# Reading mutations in a minibinder against an Anaerolineae protein

The target is a polymerase nucleotidyl transferase domain-containing protein from Anaerolineae, possibly just one domain of it.

Target sequence: MRPHDACTTQTGLRVQSAGEKEANWMRTIDTFLNQIRLWAAQEPEPTPVLLVGSYARGQARADSDVDLVIITATPQHYLEDESWLHAFGMVQSVQLEDWGMVQSQRVFYADMEVEFGITTPAWAHIDPVDAGTARVVRDGAQIIHDPAGMLARLLNTVNDQRTAT

Starting minibinder, 78 residues: MSVVEEHEELIRRDFYEMYEENGLDPKLADEQYERFLREFEEYYQKFSPLEMRVGISPEQMVQEFLLYFIKQLKKEQQ

This is the structural model for those sequences.
């Protein structure tokens, strides 16, 4: 994505102000999610990614954080070395949160706040689906990357179980 | 040749404009510009391979770091 110099492409006659430079640099959610897809597709092990929360429900505000669940066989690879977070821009700070099955890294970038929920395939197991996982999915979820169909099976199972109760 | 050297005039203009618009101390501007260049070069050498994997351009990296750097200066000068 190349969000720079919008004023320059118009005429080349106007110097951008600080506010215009900040707005021109701001990523859209679609641009960010594409960066996530590119990153996940290049990881050496399968790395399913699910978008959850207000963005998945279509109810996000301009100041809403982006909530992701990232499934990995090697969560310590991502939790113990935070350098990978810089793939998505300059990291201003990281807050760690422990949610049991999910270990969250809340990251503040210059233009957005992202919660990276790191977990293992057990989070997405079926028969039975974990109750917490089911609630997250029912509240709104969008598949970002699903190289082996794990997330599709989870979402389908949760929808089927909803009608049984 | 570094990203700074390839885009020097634009980077200098953007830095001083943002520096002034954010009310930072004009007596420190040149000193902070030299610091900005040095710190950005270090950041770029370390992280550009990761950011380029997802299509973040060098120009975007400069703009992102400039925003971060100005925010840090506001904290330091307050």

The site combines helical target residues, including K21, E22, W25 and H86 to F88, with loop residues such as A18, G89, M90 and A110. Initially, binder helix 1 lies by target K21, helix 2 runs along target H86 to M90, and helix 3 spans target W25 and M90.

Every structure and outcome here is a computed prediction, and no binding has been measured. Each variant is built on and compared with the baseline, the best design so far.

## R53L

Does the R53L variant bind more tightly than the starting design? No, it is predicted to bind about as tightly, so the baseline stays.

R53, in binder helix 2, hydrogen-bonds through its backbone to target Q42, whereas leucine rests against that residue. The binder shifts, and its Y43 trades a hydrogen bond to the target's M90 backbone for one to H86. These exchanges may cancel out.

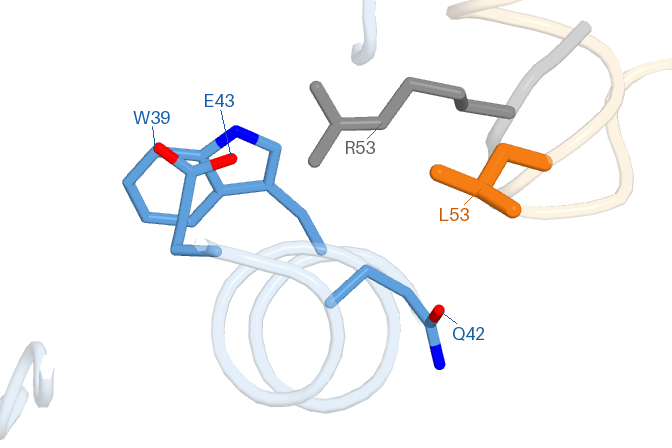
R53L, with the old side chain gray, the new one orange, and target W39, Q42 and E43 blue. These views use one predicted model apiece and draw its polar contacts as dashes; the text follows the consensus of the predictions, so the two can differ.

## E51L

Does E51L leave binding intact? No, it impairs predicted binding and is dropped.

Binder E51, in helix 2, lies against target A87 and G89, but leucine keeps only A87. A polar side chain may better suit the backbone of this target loop.

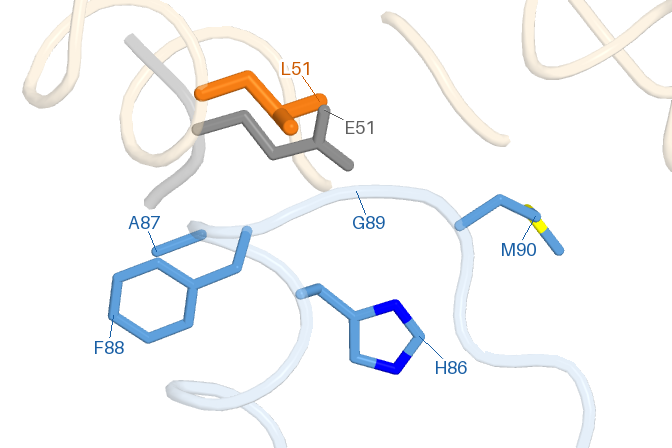
E51L beside target H86 to M90.

## E17D/F47H/L50F

Does E17D/F47H/L50F reduce affinity? Yes, predicted affinity falls sharply, and the baseline stands.

In the baseline, binder E17 forms a salt bridge with target K21, while binder F47 and L50 cover target H86 and A87. The variant cannot be placed reliably. A shorter acid or a reshaped hydrophobic patch could be responsible, but their effects cannot be separated.

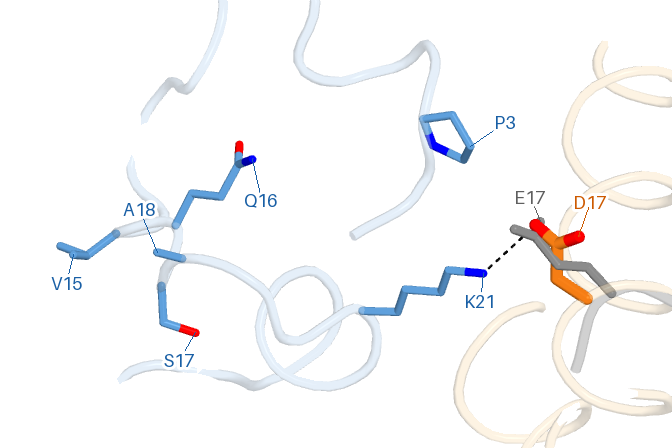
E17D with target residues including V15, A18 and K21.

## K71H

Before K71H goes on the order sheet, does it hurt binding? No, it is predicted to be essentially neutral, and K71 stays.

This binder lysine, in helix 3, only grazes target Q92, and histidine finds no lasting partner. Although the binder shifts, there seems to be little to lose here in this design.

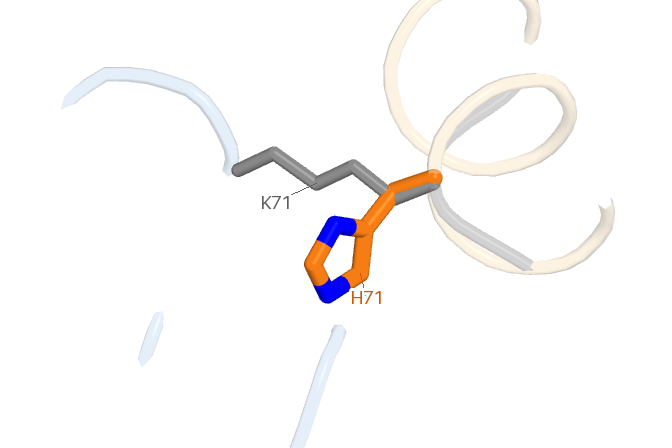
K71H, with the old binder laid onto the new pose and no target residue close enough to draw.

## V54P

Does V54P weaken binding? Yes, modelled binding is far weaker, so it is discarded.

Binder V54 nestles against target Q35 and W39, and with proline no dependable complex emerges. Proline lacks the backbone NH that helices use for hydrogen bonding, so it may distort helix 2.

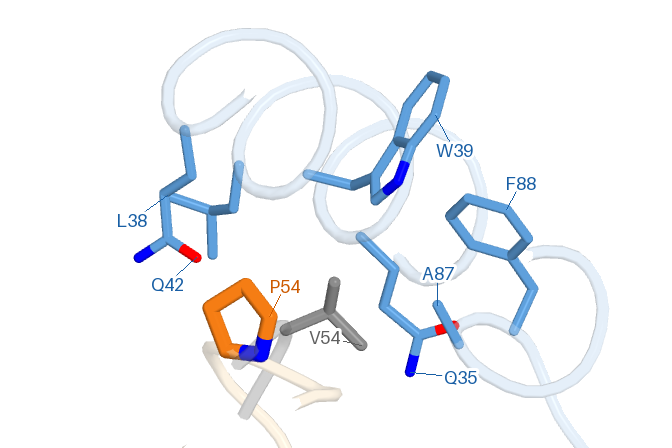
V54P among target residues including Q35, W39 and F88.

## E64G

Is E64G better, worse or the same as the baseline for binding? It is predicted to be far better, and becomes the new baseline.

E64, in binder helix 3, touches target W25, G89 and M90 and hydrogen-bonds to the M90 backbone. Glycine gives all this up and merely brushes target A110. However, binder D14 and M18 now reach target W25, and M18 also meets target E22. Removing a charged side chain from the interface plausibly spares the cost of burying it and lets helix 1 settle closer.

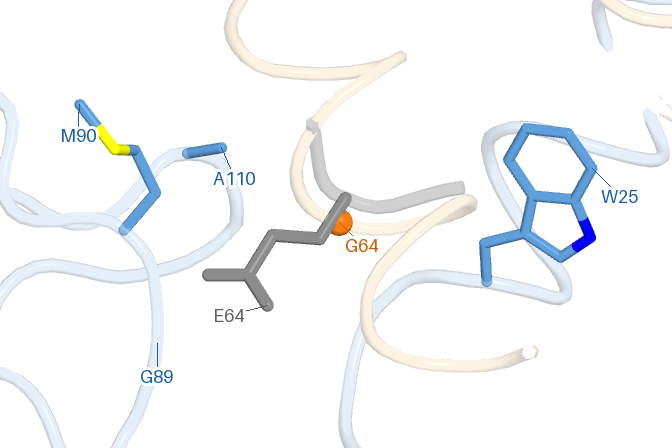
E64G with target W25, G89, M90 and A110.

## L50E

Does the L50E variant bind more tightly than the E64G baseline? No, it is predicted to bind far less tightly and is dropped.

Binder L50, in helix 2, covers target A87, and the variant has no reliable placement. An alanine's methyl group offers nothing to offset a charge, which probably makes glutamate a poor neighbor.

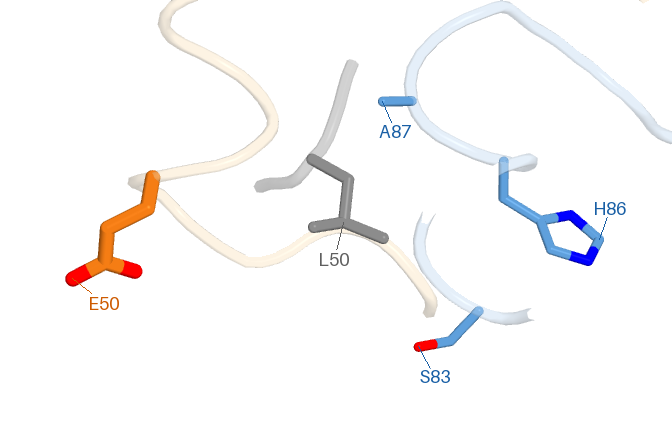
L50E laid onto the earlier design's pose, near target S83, H86 and A87.

## L67M

Does L67M leave binding intact? No, computed binding is impaired, so L67 remains.

From binder helix 3, both side chains touch target E22 and W25, and methionine adds target A110. Yet binder D14 and M18 lose target W25, and binder N22 loses a hydrogen bond to target E22. The longer side chain may gain its contact at the expense of helix 1.

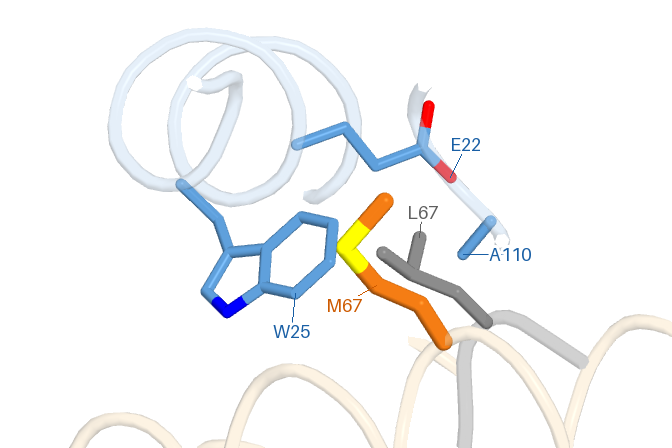
L67M with target E22, W25 and A110.

## Q72M

Does Q72M reduce affinity? No, predicted affinity seems steady, and the baseline is unchanged.

Binder Q72, in helix 3, only skims target Q92, and methionine makes no consistent contact. The position appears peripheral.

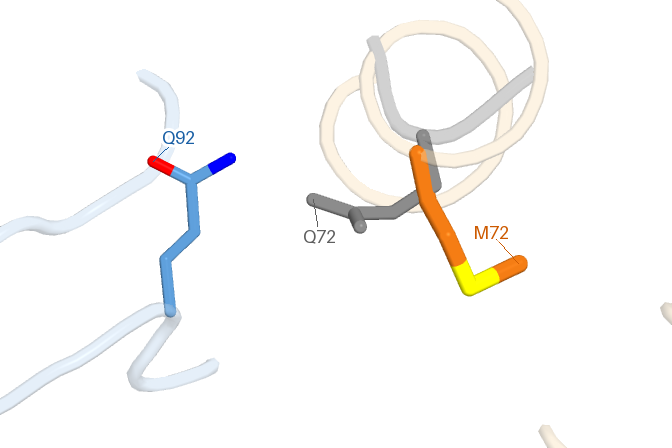
Q72M near target Q92.

## E17R

Before E17R is ordered, does it hurt binding? Yes, predicted binding suffers, so E17 stays.

Glutamate in binder helix 1 pairs with target K21, while arginine finds no stable partner. The binder shifts, and its D14 loses both a salt bridge to target K21 and contact with target W25. Reversing the charge likely undoes an acidic patch suited to that lysine.

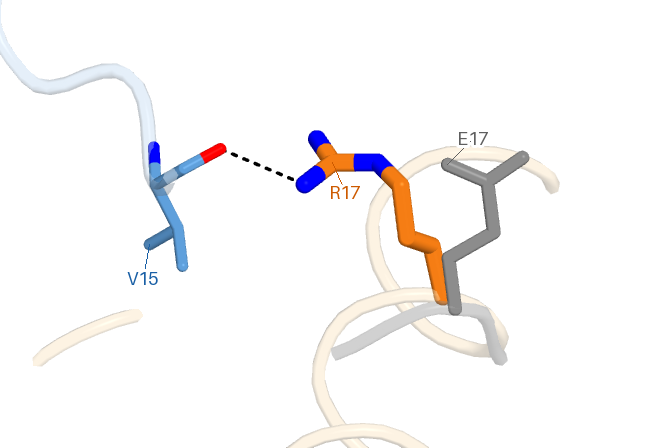
E17R near target V15, with the old binder laid onto the new pose.

## L50M/G64E/K71S

Does L50M/G64E/K71S weaken binding? Yes, greatly in the prediction, and none of the three is kept.

Binder M50 retains target A87 and adds S83. The restored binder E64 regains its bond to the target's M90 backbone but sits near the like-charged target D111. Binder S71 loses the hydrogen bond that K71 makes in this baseline to the target's A110 backbone. The binder also shifts, shedding helix 1 contacts. The loss fits the earlier advantage of glycine at 64, though the other mutations may contribute.

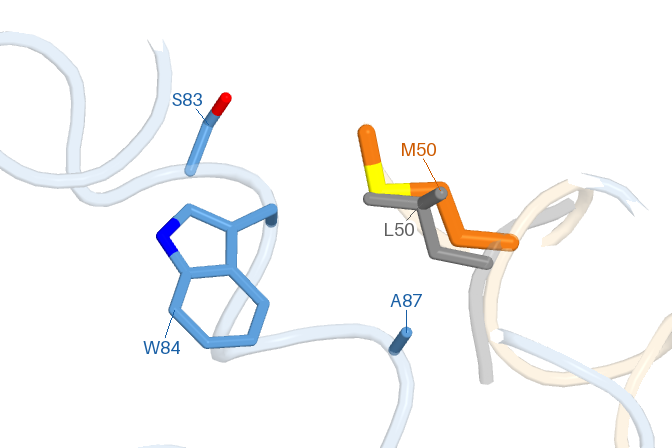
L50M near target S83, W84 and A87, with the old binder laid onto the new pose.

## R13Q/N22D/Y43F

Is R13Q/N22D/Y43F better, worse or the same for binding? It is predicted to be far worse, and the baseline holds.

In binder helix 1, R13Q removes a positive charge near target K21, while N22D replaces a hydrogen-bond partner of target E22 with an acid that could repel it. In helix 2, F43 still touches target M90 but lacks the hydroxyl that bonds to its backbone. Binder D14 and M18 also lose target W25. Either missing bond could matter.

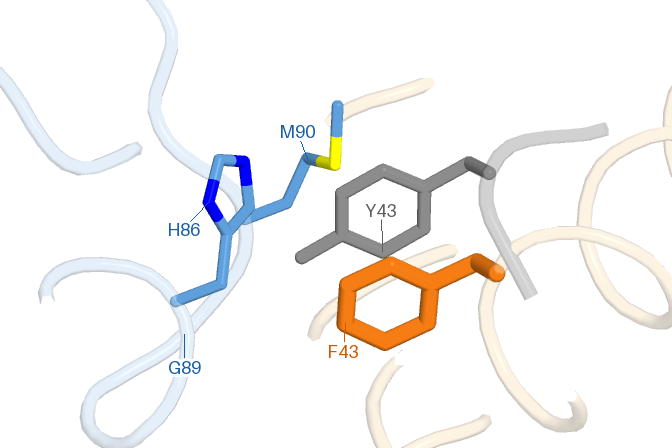
Y43F with target H86, G89 and M90.

## R13T/V54L/Q63E

Does the R13T/V54L/Q63E variant bind more tightly than the baseline? No, it is modelled as binding about as tightly and is not adopted.

Binder L54 keeps valine's partners, adds target L38 and F88, and hydrogen-bonds through its backbone to target Q35. Binder T13 removes the like charge near target K21, while binder E63 nearly loses glutamine's contact with target W25. As the binder shifts, both salt bridges to target K21 disappear. Gains along helix 2 may offset losses elsewhere.

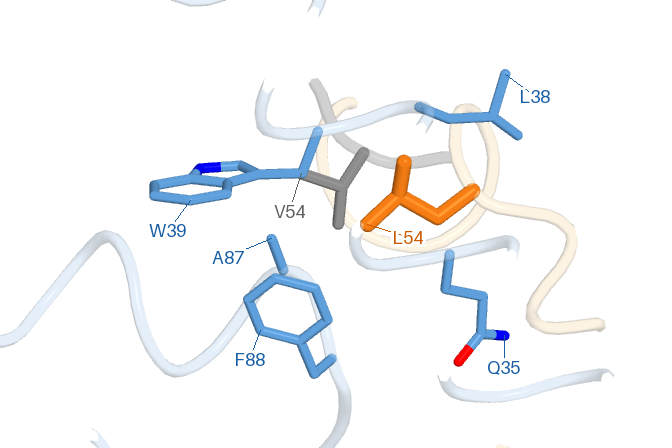
V54L with target Q35, L38, W39, A87 and F88.

## E51K

Does E51K leave binding intact? No, it severely impairs predicted binding and is rejected.

Binder E51 lies against target A87 and G89, but the lysine variant yields no trustworthy arrangement, so contacts cannot explain the loss. A long, positive side chain may be unsuited to this spot.

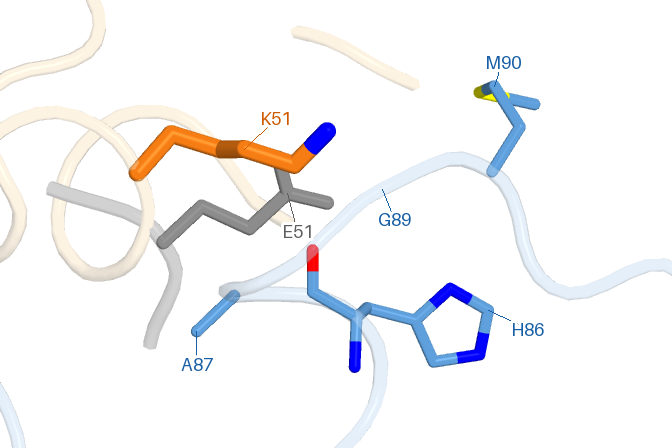
E51K with target H86, A87, G89 and M90.

## E51Q/V54A/P58V

Does E51Q/V54A/P58V reduce affinity? No, predicted affinity increases, and all three mutations join E64G in the baseline.

Binder Q51 keeps target A87 and hydrogen-bonds to the target's H86 backbone; unlike glutamate, its amide can donate such a bond. Binder A54 rests on target F88 in place of Q35, W39 and A87, and binder R53 trades its bond to target Q42 for a salt bridge with target E43. Position 58, in binder helix 3, has no regular target contact before or after. The amide is a plausible contributor, but no variant tests it alone.

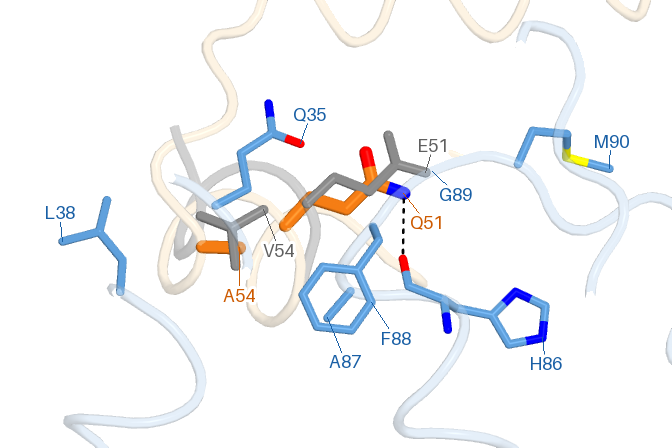
V54A and E51Q with target residues including Q35, H86, A87 and F88.

## E21H/L67F/Y68W

Before E21H/L67F/Y68W goes on the order sheet, does it hurt binding? Yes, predicted binding suffers badly, so the baseline stays.

In binder helix 1, H21 keeps target A18 but loses glutamate's contact with target K21. In helix 3, F67 adds target A110 to E22 and W25, and W68 touches target M90 and Q92 just as tyrosine does. These modest changes hardly explain so large a loss, though the bigger rings may crowd the interface.

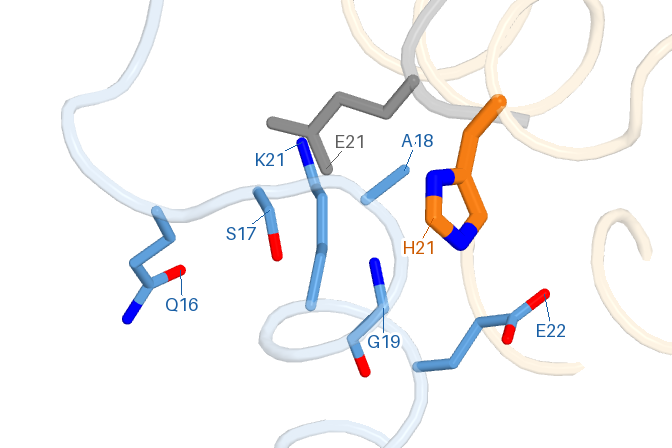
E21H with target residues including A18, K21 and E22.

## D14L

Does D14L weaken binding? No, it strengthens predicted binding and is carried forward.

In binder helix 1, both aspartate and leucine lie against target W25, but a nonpolar side chain probably suits the indole ring better. Binder Q51 gains a hydrogen bond to the target's G89 backbone. Binder R53 loses its salt bridge to target E43, and binder Y68 loses target Q92, suggesting that neither contact is essential.

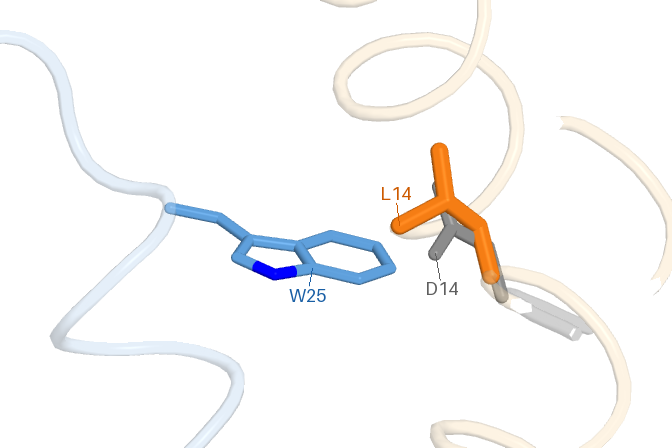
D14L beside target W25.

## D14L/E51Q/V54A/P58V/E64G

The best design overall carries these five mutations. It is predicted to bind far better than the start, with a confidently modelled interface.

Final sequence: MSVVEEHEELIRRLFYEMYEENGLDPKLADEQYERFLREFEEYYQKFSPLQMRAGISVEQMVQGFLLYFIKQLKKEQQ

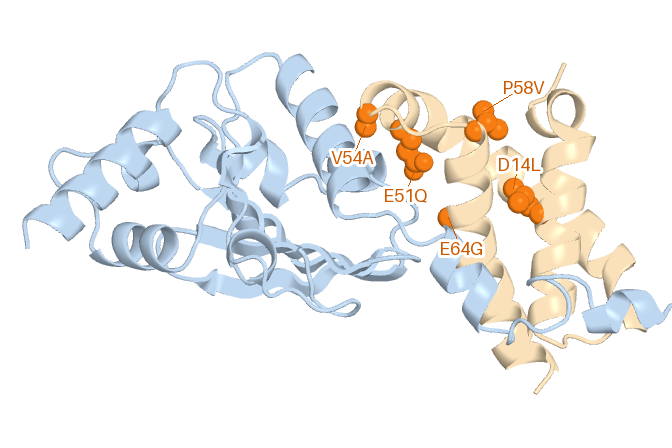
The final complex, with the target pale blue, the binder pale orange and side chains that differ from the start as orange spheres.

## What this target wants from a binder

The predictions favor nonpolar cover for target W25, supplied by binder L14, M18, L66 and L67, with glycine in place of glutamate at binder position 64. Target K21 favors an acidic partner, binder E17.

Along target H86 to M90, they favor hydrophobic contacts from binder F47, L50, A54, I56, F65 and Y68, together with neutral polar groups that bond to the target's backbone, from binder Y43 and Q51. Support for Y43, Q51 and A54 comes from contacts and combined mutations, so it is less direct.

On the binder, the predictions argue against a positive charge at 17 or 51, leucine at 51, an acid at 50, proline at 54 and methionine at 67. Extra contacts alone are a poor guide here, since removing a well-connected side chain can improve the predicted fit of its neighbors.